# Varying a minibinder against tyrosine recombinase XerD

The target is tyrosine recombinase XerD from Gammaproteobacteria.

Target sequence: MQQQDSALIEQFLDALWIERNLAENTLASYRLDLQALAGWLALNNRSLLQAEALDLQAFLAERVEGGYKATSSARLLSAMRRLFQYLNREKMRADDPTALLASPKLPQRLPKDLSEAQVEALLQAPLRRSTVGAA

Starting binder sequence: SKKKKKKKKKKDDDDDEELYEELFQEVLDIMIDIMFDIIMALDSNDSEAMKKGLKKFQKALKKLEKVAAKMGINPKSFLIKLFKEFSKEIEEEL

Every structure and every statement about binding here comes from computation, not from measurement.

## Variant 1: F78W, K81Q and F86R

Together, F78W, K81Q and F86R are predicted to destabilize the complex severely. All lie in the binder's third helix, where Phe78 rests on the target's Gln57, Leu60, Ala61 and Val64, Lys81 pairs with its Glu65, and Phe86 covers its Ala70, Thr71 and Ala74. The variant has no reliable placement on the target. Extra bulk, a lost charge pair or a charge on a largely nonpolar patch could each be responsible. The starting sequence remains the working design.

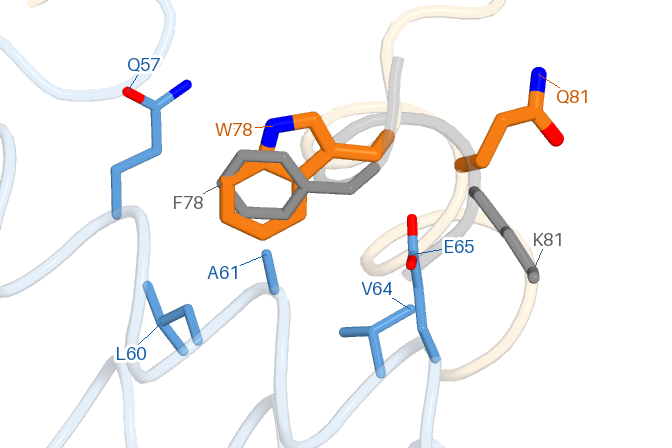
F78W and K81Q near the target's Gln57, Leu60, Ala61, Val64 and Glu65, with old side chains gray, new ones orange and target residues blue. In every panel, a dashed line is a polar contact in that particular model; the description keeps to bonds found in a majority of the models.

## Variant 2: L28I

With L28I, the design ranks higher. In the binder's first helix, both leucine and isoleucine pack against the target's Ala102. The binder shifts, and its Phe83 loses touch with the target's Leu77. The branched side chain may suit the adjusted position, but the contacts do not explain the gain. L28I enters the working design.

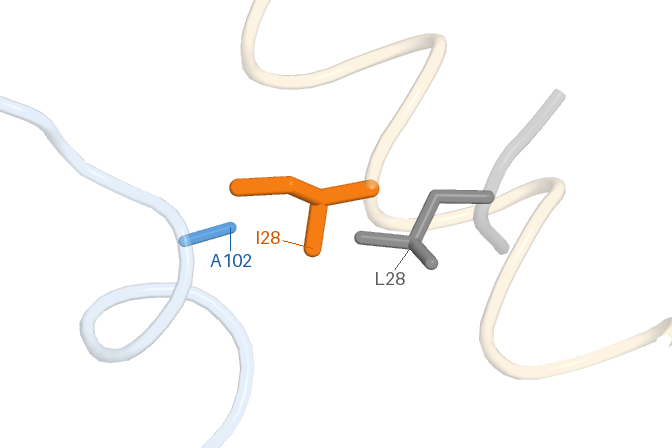
L28I beside the target's Ala102.

## Variant 3: D29L, F36T and K81Y

The predicted effect of D29L, F36T and K81Y is strongly negative. In the working design, the binder's Asp29 and Lys81 form salt bridges with the target's Arg81 and Glu65, while its Phe36 lies against the target's Leu22, Tyr30 and Arg82. The substitutions remove those charges and shrink a large side chain, and no trustworthy arrangement emerges. Their separate costs are unknown, and none is kept.

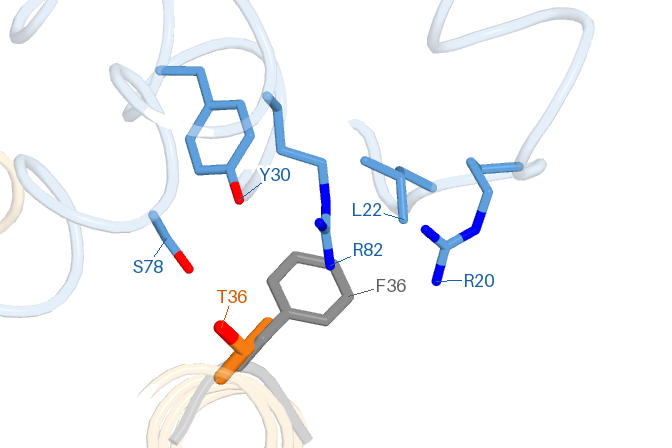
F36T overlaid on the earlier pose, near the target's Arg20, Leu22, Tyr30, Ser78 and Arg82.

## Variant 4: Q25Y, M35Y and F86L

Combining Q25Y, M35Y and F86L ranks far lower and leaves the binder's position uncertain. Beforehand, the binder's Gln25 touches the target's Ala102, and its Met35 touches the target's Ala74 and Leu77. Tyrosines may crowd these sites, while leucine at binder position 86 may cover the target's Ala70, Thr71 and Ala74 less fully than phenylalanine. The working design is unchanged.

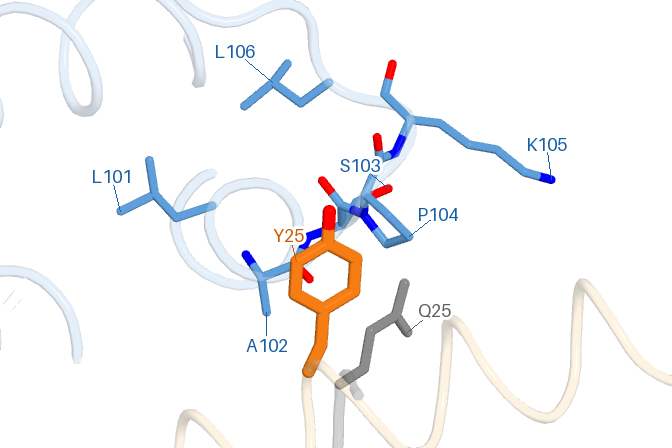
Q25Y superimposed on the earlier pose, beside target residues Leu101 through Leu106.

## Variant 5: M35I, F36E and F78L

The set M35I, F36E and F78L is predicted to stabilize the complex. The binder's Glu36 keeps the old phenylalanine's contact with the target's Leu22, but now forms salt bridges with the target's Arg20 and Arg82 and a hydrogen bond to its Tyr30. A carboxylate is a natural partner for this basic, polar site.

The binder's Ile35 holds the target's Ala74 but gives up Leu77, and its Leu78 keeps the target's Leu60 and Ala61 while trading Gln57 for Val64. Elsewhere, binder residues Leu79 and Phe83 reach the target's Leu77, though binder Asp43 loses its salt bridge to the target's Arg75. Glu36 offers the most visible explanation, but its share is not isolated. All three substitutions are carried forward.

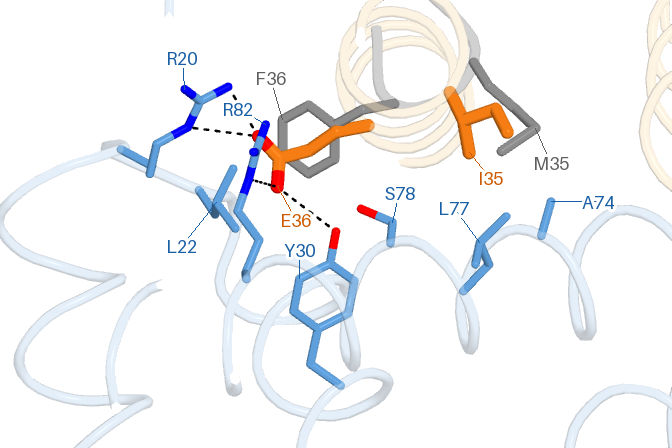
F36E and M35I among the target's Arg20, Leu22, Tyr30, Ala74, Leu77, Ser78 and Arg82.

## Variant 6: I35F

I35F ranks lower than the working design. The ring contacts the target's Ala74, as isoleucine does, but the binder moves. Its Asp43 regains the target's Arg75, while its Leu82 slips off the target's Ala74. The bulkier ring probably disturbs neighboring packing, so Ile35 stays.

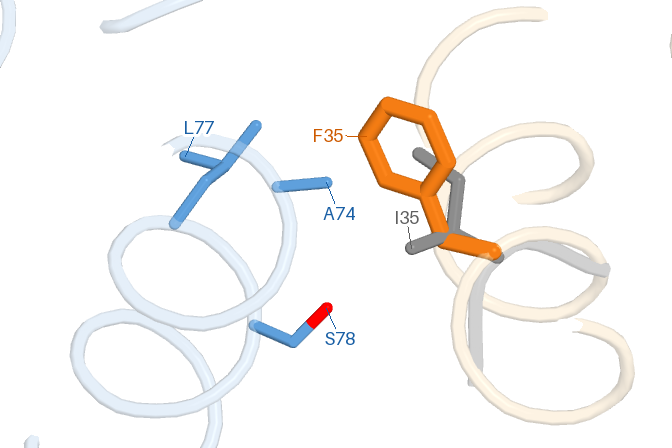
I35F near the target's Ala74, Leu77 and Ser78, with the old binder overlaid on the new pose.

## Variant 7: L78K, L82E and E89Y

For L78K, L82E and E89Y, the predicted effect is sharply negative, with no dependable model of the complex. The binder's Leu78 and Leu82 normally cover a mostly nonpolar target surface that includes Leu60, Ala61, Val64, Ala70 and Ala74, where burying charges would likely be costly. Tyrosine also removes the carboxylate of binder Glu89, which hydrogen-bonds to the target's Ala70 and Thr71. The set is dropped.

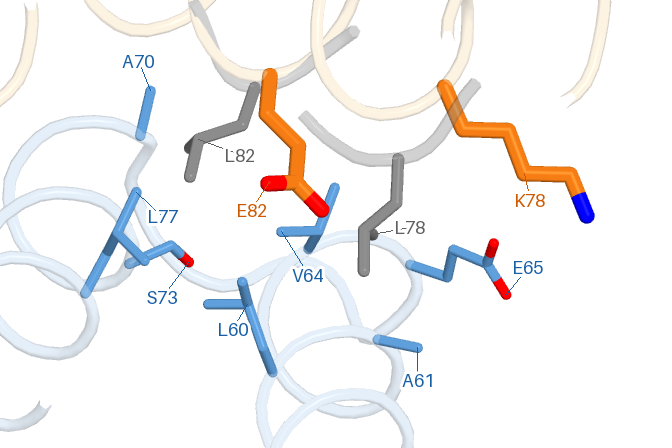
L82E and L78K on the earlier pose, facing the target's Leu60, Ala61, Val64, Glu65, Ala70, Ser73 and Leu77.

## Variant 8: E89R

E89R alone is predicted to destabilize the complex greatly. The binder's Glu89 lies against the target's Lys69 and Ala70, with hydrogen bonds to the backbone of Ala70 and Thr71 and to the Thr71 side chain. These residues begin a target helix, where exposed backbone NH groups welcome a negative acceptor. Arginine cannot play that role, which plausibly explains why the binder finds no settled position. Glu89 is retained.

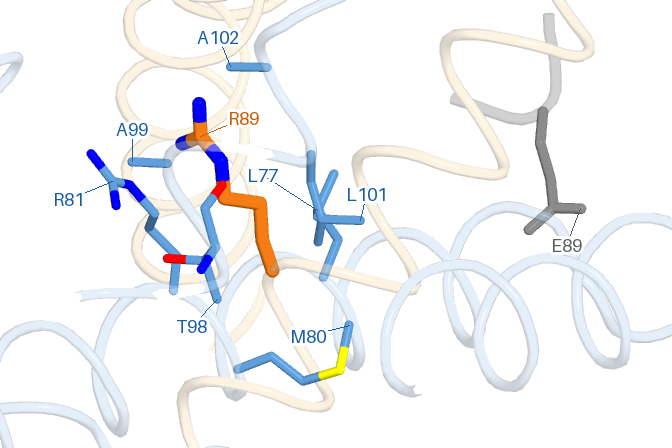
E89R overlaid on the earlier pose, with the target's Leu77, Met80, Arg81, Thr98, Ala99, Leu101 and Ala102 drawn.

## Variant 9: E18K

E18K leaves the ranking essentially unchanged. Neither side chain at this position in the binder's first helix makes lasting contact with the target. That probably explains why reversing the charge matters so little, even though the binder shifts. Glu18 stays.

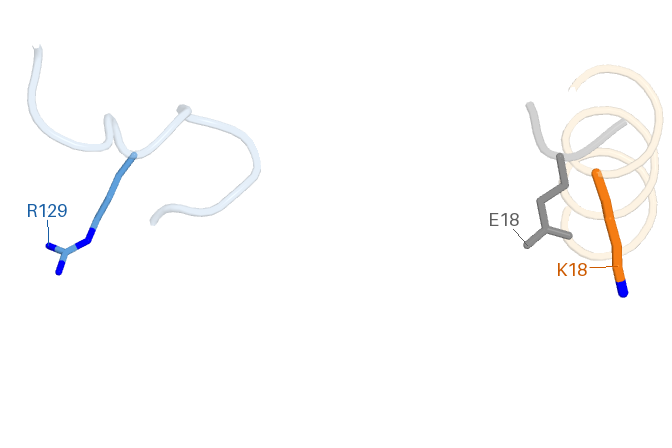
E18K with the target's Arg129.

## Variant 10: E17F, E18D and D37E

The predicted effect of E17F, E18D and D37E is neutral. Binder position 17 exchanges a glancing contact with the target's Lys105 for one with Pro104, position 18 stays clear, and position 37 loses a faint contact with the target's Arg20. The binder moves and its Glu21 gains a hydrogen bond to the target's Ser103, without net benefit. None of the substitutions is adopted.

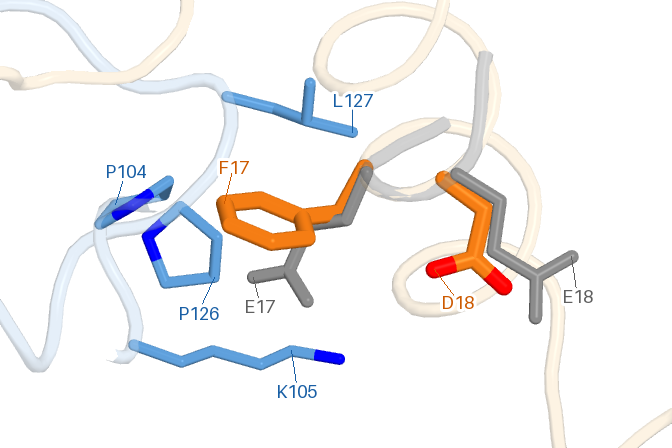
E17F and E18D with the target's Pro104, Lys105, Pro126 and Leu127, the old binder superimposed on the new pose.

## Variant 11: F86Y

With F86Y, the design ranks much lower and cannot be placed with confidence. The only addition is a hydroxyl on the binder ring that covers the target's Ala70, Thr71 and Ala74. The fit may be too tight for it, or it may be buried without a partner. Variants 1 and 4 also replace this ring, but only this one shows that changing it alone is enough to upset the modelled complex. Phe86 is kept.

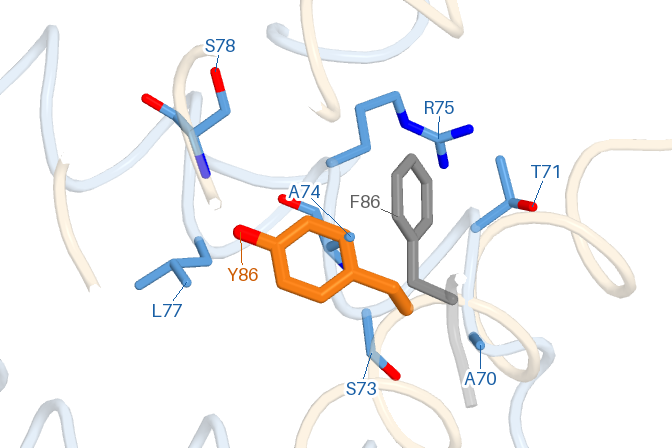
F86Y on the earlier pose, beside the target's Ala70, Thr71, Ser73, Ala74, Arg75, Leu77 and Ser78.

## Variant 12: M40N, I73M and K76N

With M40N, I73M and K76N, the predicted effect is positive. The binder's Met40 touches the target's Leu22 and Thr26; asparagine keeps Leu22 and gives up Thr26, but hydrogen-bonds to the backbone of the target's Ala23. A small amide is well suited to a loop's exposed backbone.

In the binder's own loop, Met73 meets the target's Pro104 as isoleucine does, and position 76 has no regular partner before or after. Binder Glu21 also reaches Pro104, while binder Leu79 leaves the target's Leu77. The new hydrogen bond may help, but the gain belongs to the set, which joins the working design.

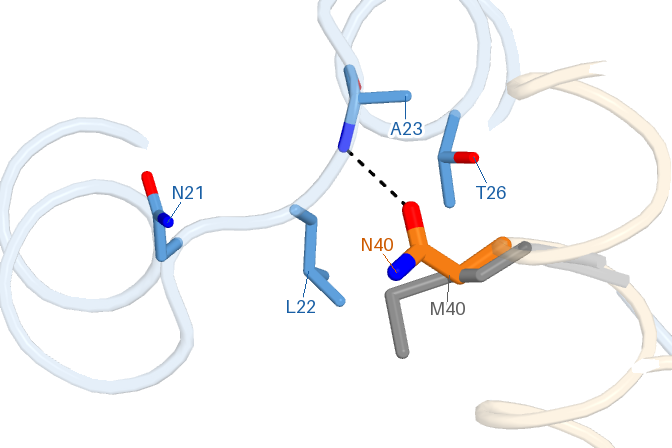
M40N beside the target's Asn21, Leu22, Ala23 and Thr26.

## Variant 13: N40E, M73I and L78F

Introducing N40E, M73I and L78F is predicted to destabilize the complex. The binder's Glu40 keeps the backbone bond to the target's Ala23 and adds a hydrogen bond to its Thr26, and binder Ile73 still touches the target's Pro104. However, binder Phe78 misses the target's Val64, and binder Glu21 loses Pro104. Lost packing may outweigh the extra bond, though no single cause is established. The working design stands.

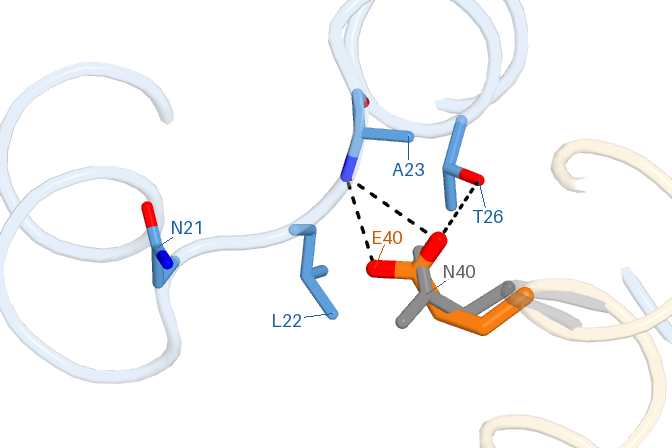
N40E next to the target's Asn21, Leu22, Ala23 and Thr26.

## Variant 14: K9Y, K11D and G72A

K9Y, K11D and G72A together rank about level with the working design. These binder loop positions have no persistent target contact in either form. Nearby, binder Asn76 gains a hydrogen bond to the backbone of the target's Leu101, while binder Met73 loses the target's Pro104, possibly an even trade. The set is not kept.

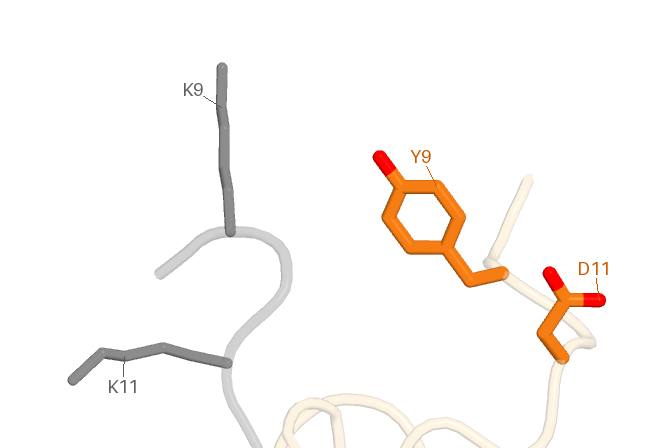
K9Y and K11D, with the old binder overlaid on the new pose and no target residue close enough to draw.

## Variant 15: K9Y

On its own, K9Y has no appreciable predicted effect. Both side chains stay away from the target in the binder's lysine-rich N-terminal stretch, so the ring apparently has nothing to pack against. Lys9 remains.

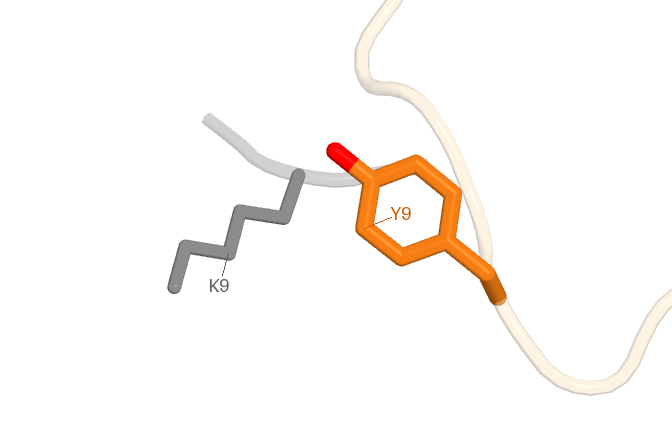
K9Y, with the old binder superimposed on the new pose and no target residue in range.

## Variant 16: K4D, D15E and E21A

The ranking hardly moves with K4D, D15E and E21A. Binder positions 4 and 15 remain off the interface. Alanine at binder position 21 preserves contact with the target's Pro104 but loses the salt bridge to its Lys105. That pair seems dispensable, perhaps because water competes for charges at the interface's edge. The working design carries on unaltered.

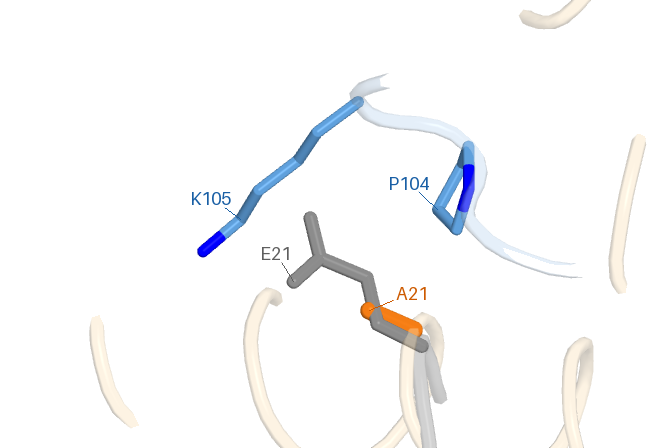
E21A beside the target's Pro104 and Lys105.

## Variant 17: K10E

K10E is predicted to neither stabilize nor destabilize the complex. Neither residue at this position in the binder's N-terminal stretch engages the target. Binder Glu36 picks up packing against the target's Tyr30, with no effect on the ranking, and the substitution is left out.

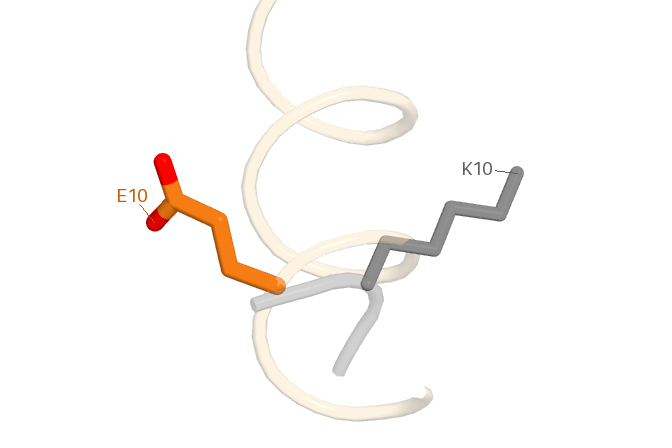
K10E, with no target residue near enough to show.

## The resulting design

The best design is variant 12, which carries L28I, M35I, F36E, M40N, I73M, K76N and F78L. It ranks far higher than the start, and its interface is predicted with confidence.

Final binder sequence: SKKKKKKKKKKDDDDDEELYEELFQEVIDIMIDIIEDIINALDSNDSEAMKKGLKKFQKALKKLEKVAAKMGMNPNSLLIKLFKEFSKEIEEEL

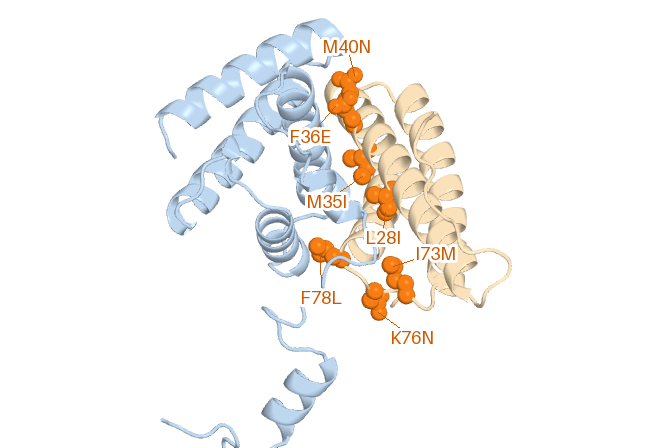
The final complex, with the target pale blue, the binder pale orange and side chains that differ from the start as orange spheres.

## What this target wants from a binder

The predictions favor nonpolar coverage of the target's helical surface from Leu60 to Leu77, supplied by binder residues Ile32, Ile35, Leu78, Leu82, Phe83 and Phe86. Shape matters: phenylalanine is preferred to tyrosine at 86, and isoleucine to phenylalanine at 35. Binder residues Phe24, Ile28, Met71 and Met73 extend the packing to the target's Ala102 and Pro104.

Around this core, the predictions favor well-placed acids. The clearest case is binder Glu89, at the start of the target helix bearing Ala70 and Thr71. In the final model, binder Asp29, Asp33, Glu36 and Asp37 meet the target's cluster of Arg20, Arg81 and Arg82, while binder Asn40 and Asp43 hydrogen-bond to the target's Ala23 and Thr26, respectively. These contacts are not tested individually.

The predictions argue against a positive charge at binder position 89, extra bulk at 35 or 86 and, less directly, charges at 78 and 82. The substitutions tried in the binder's N-terminal stretch and at the start of its first helix offer no predicted gain.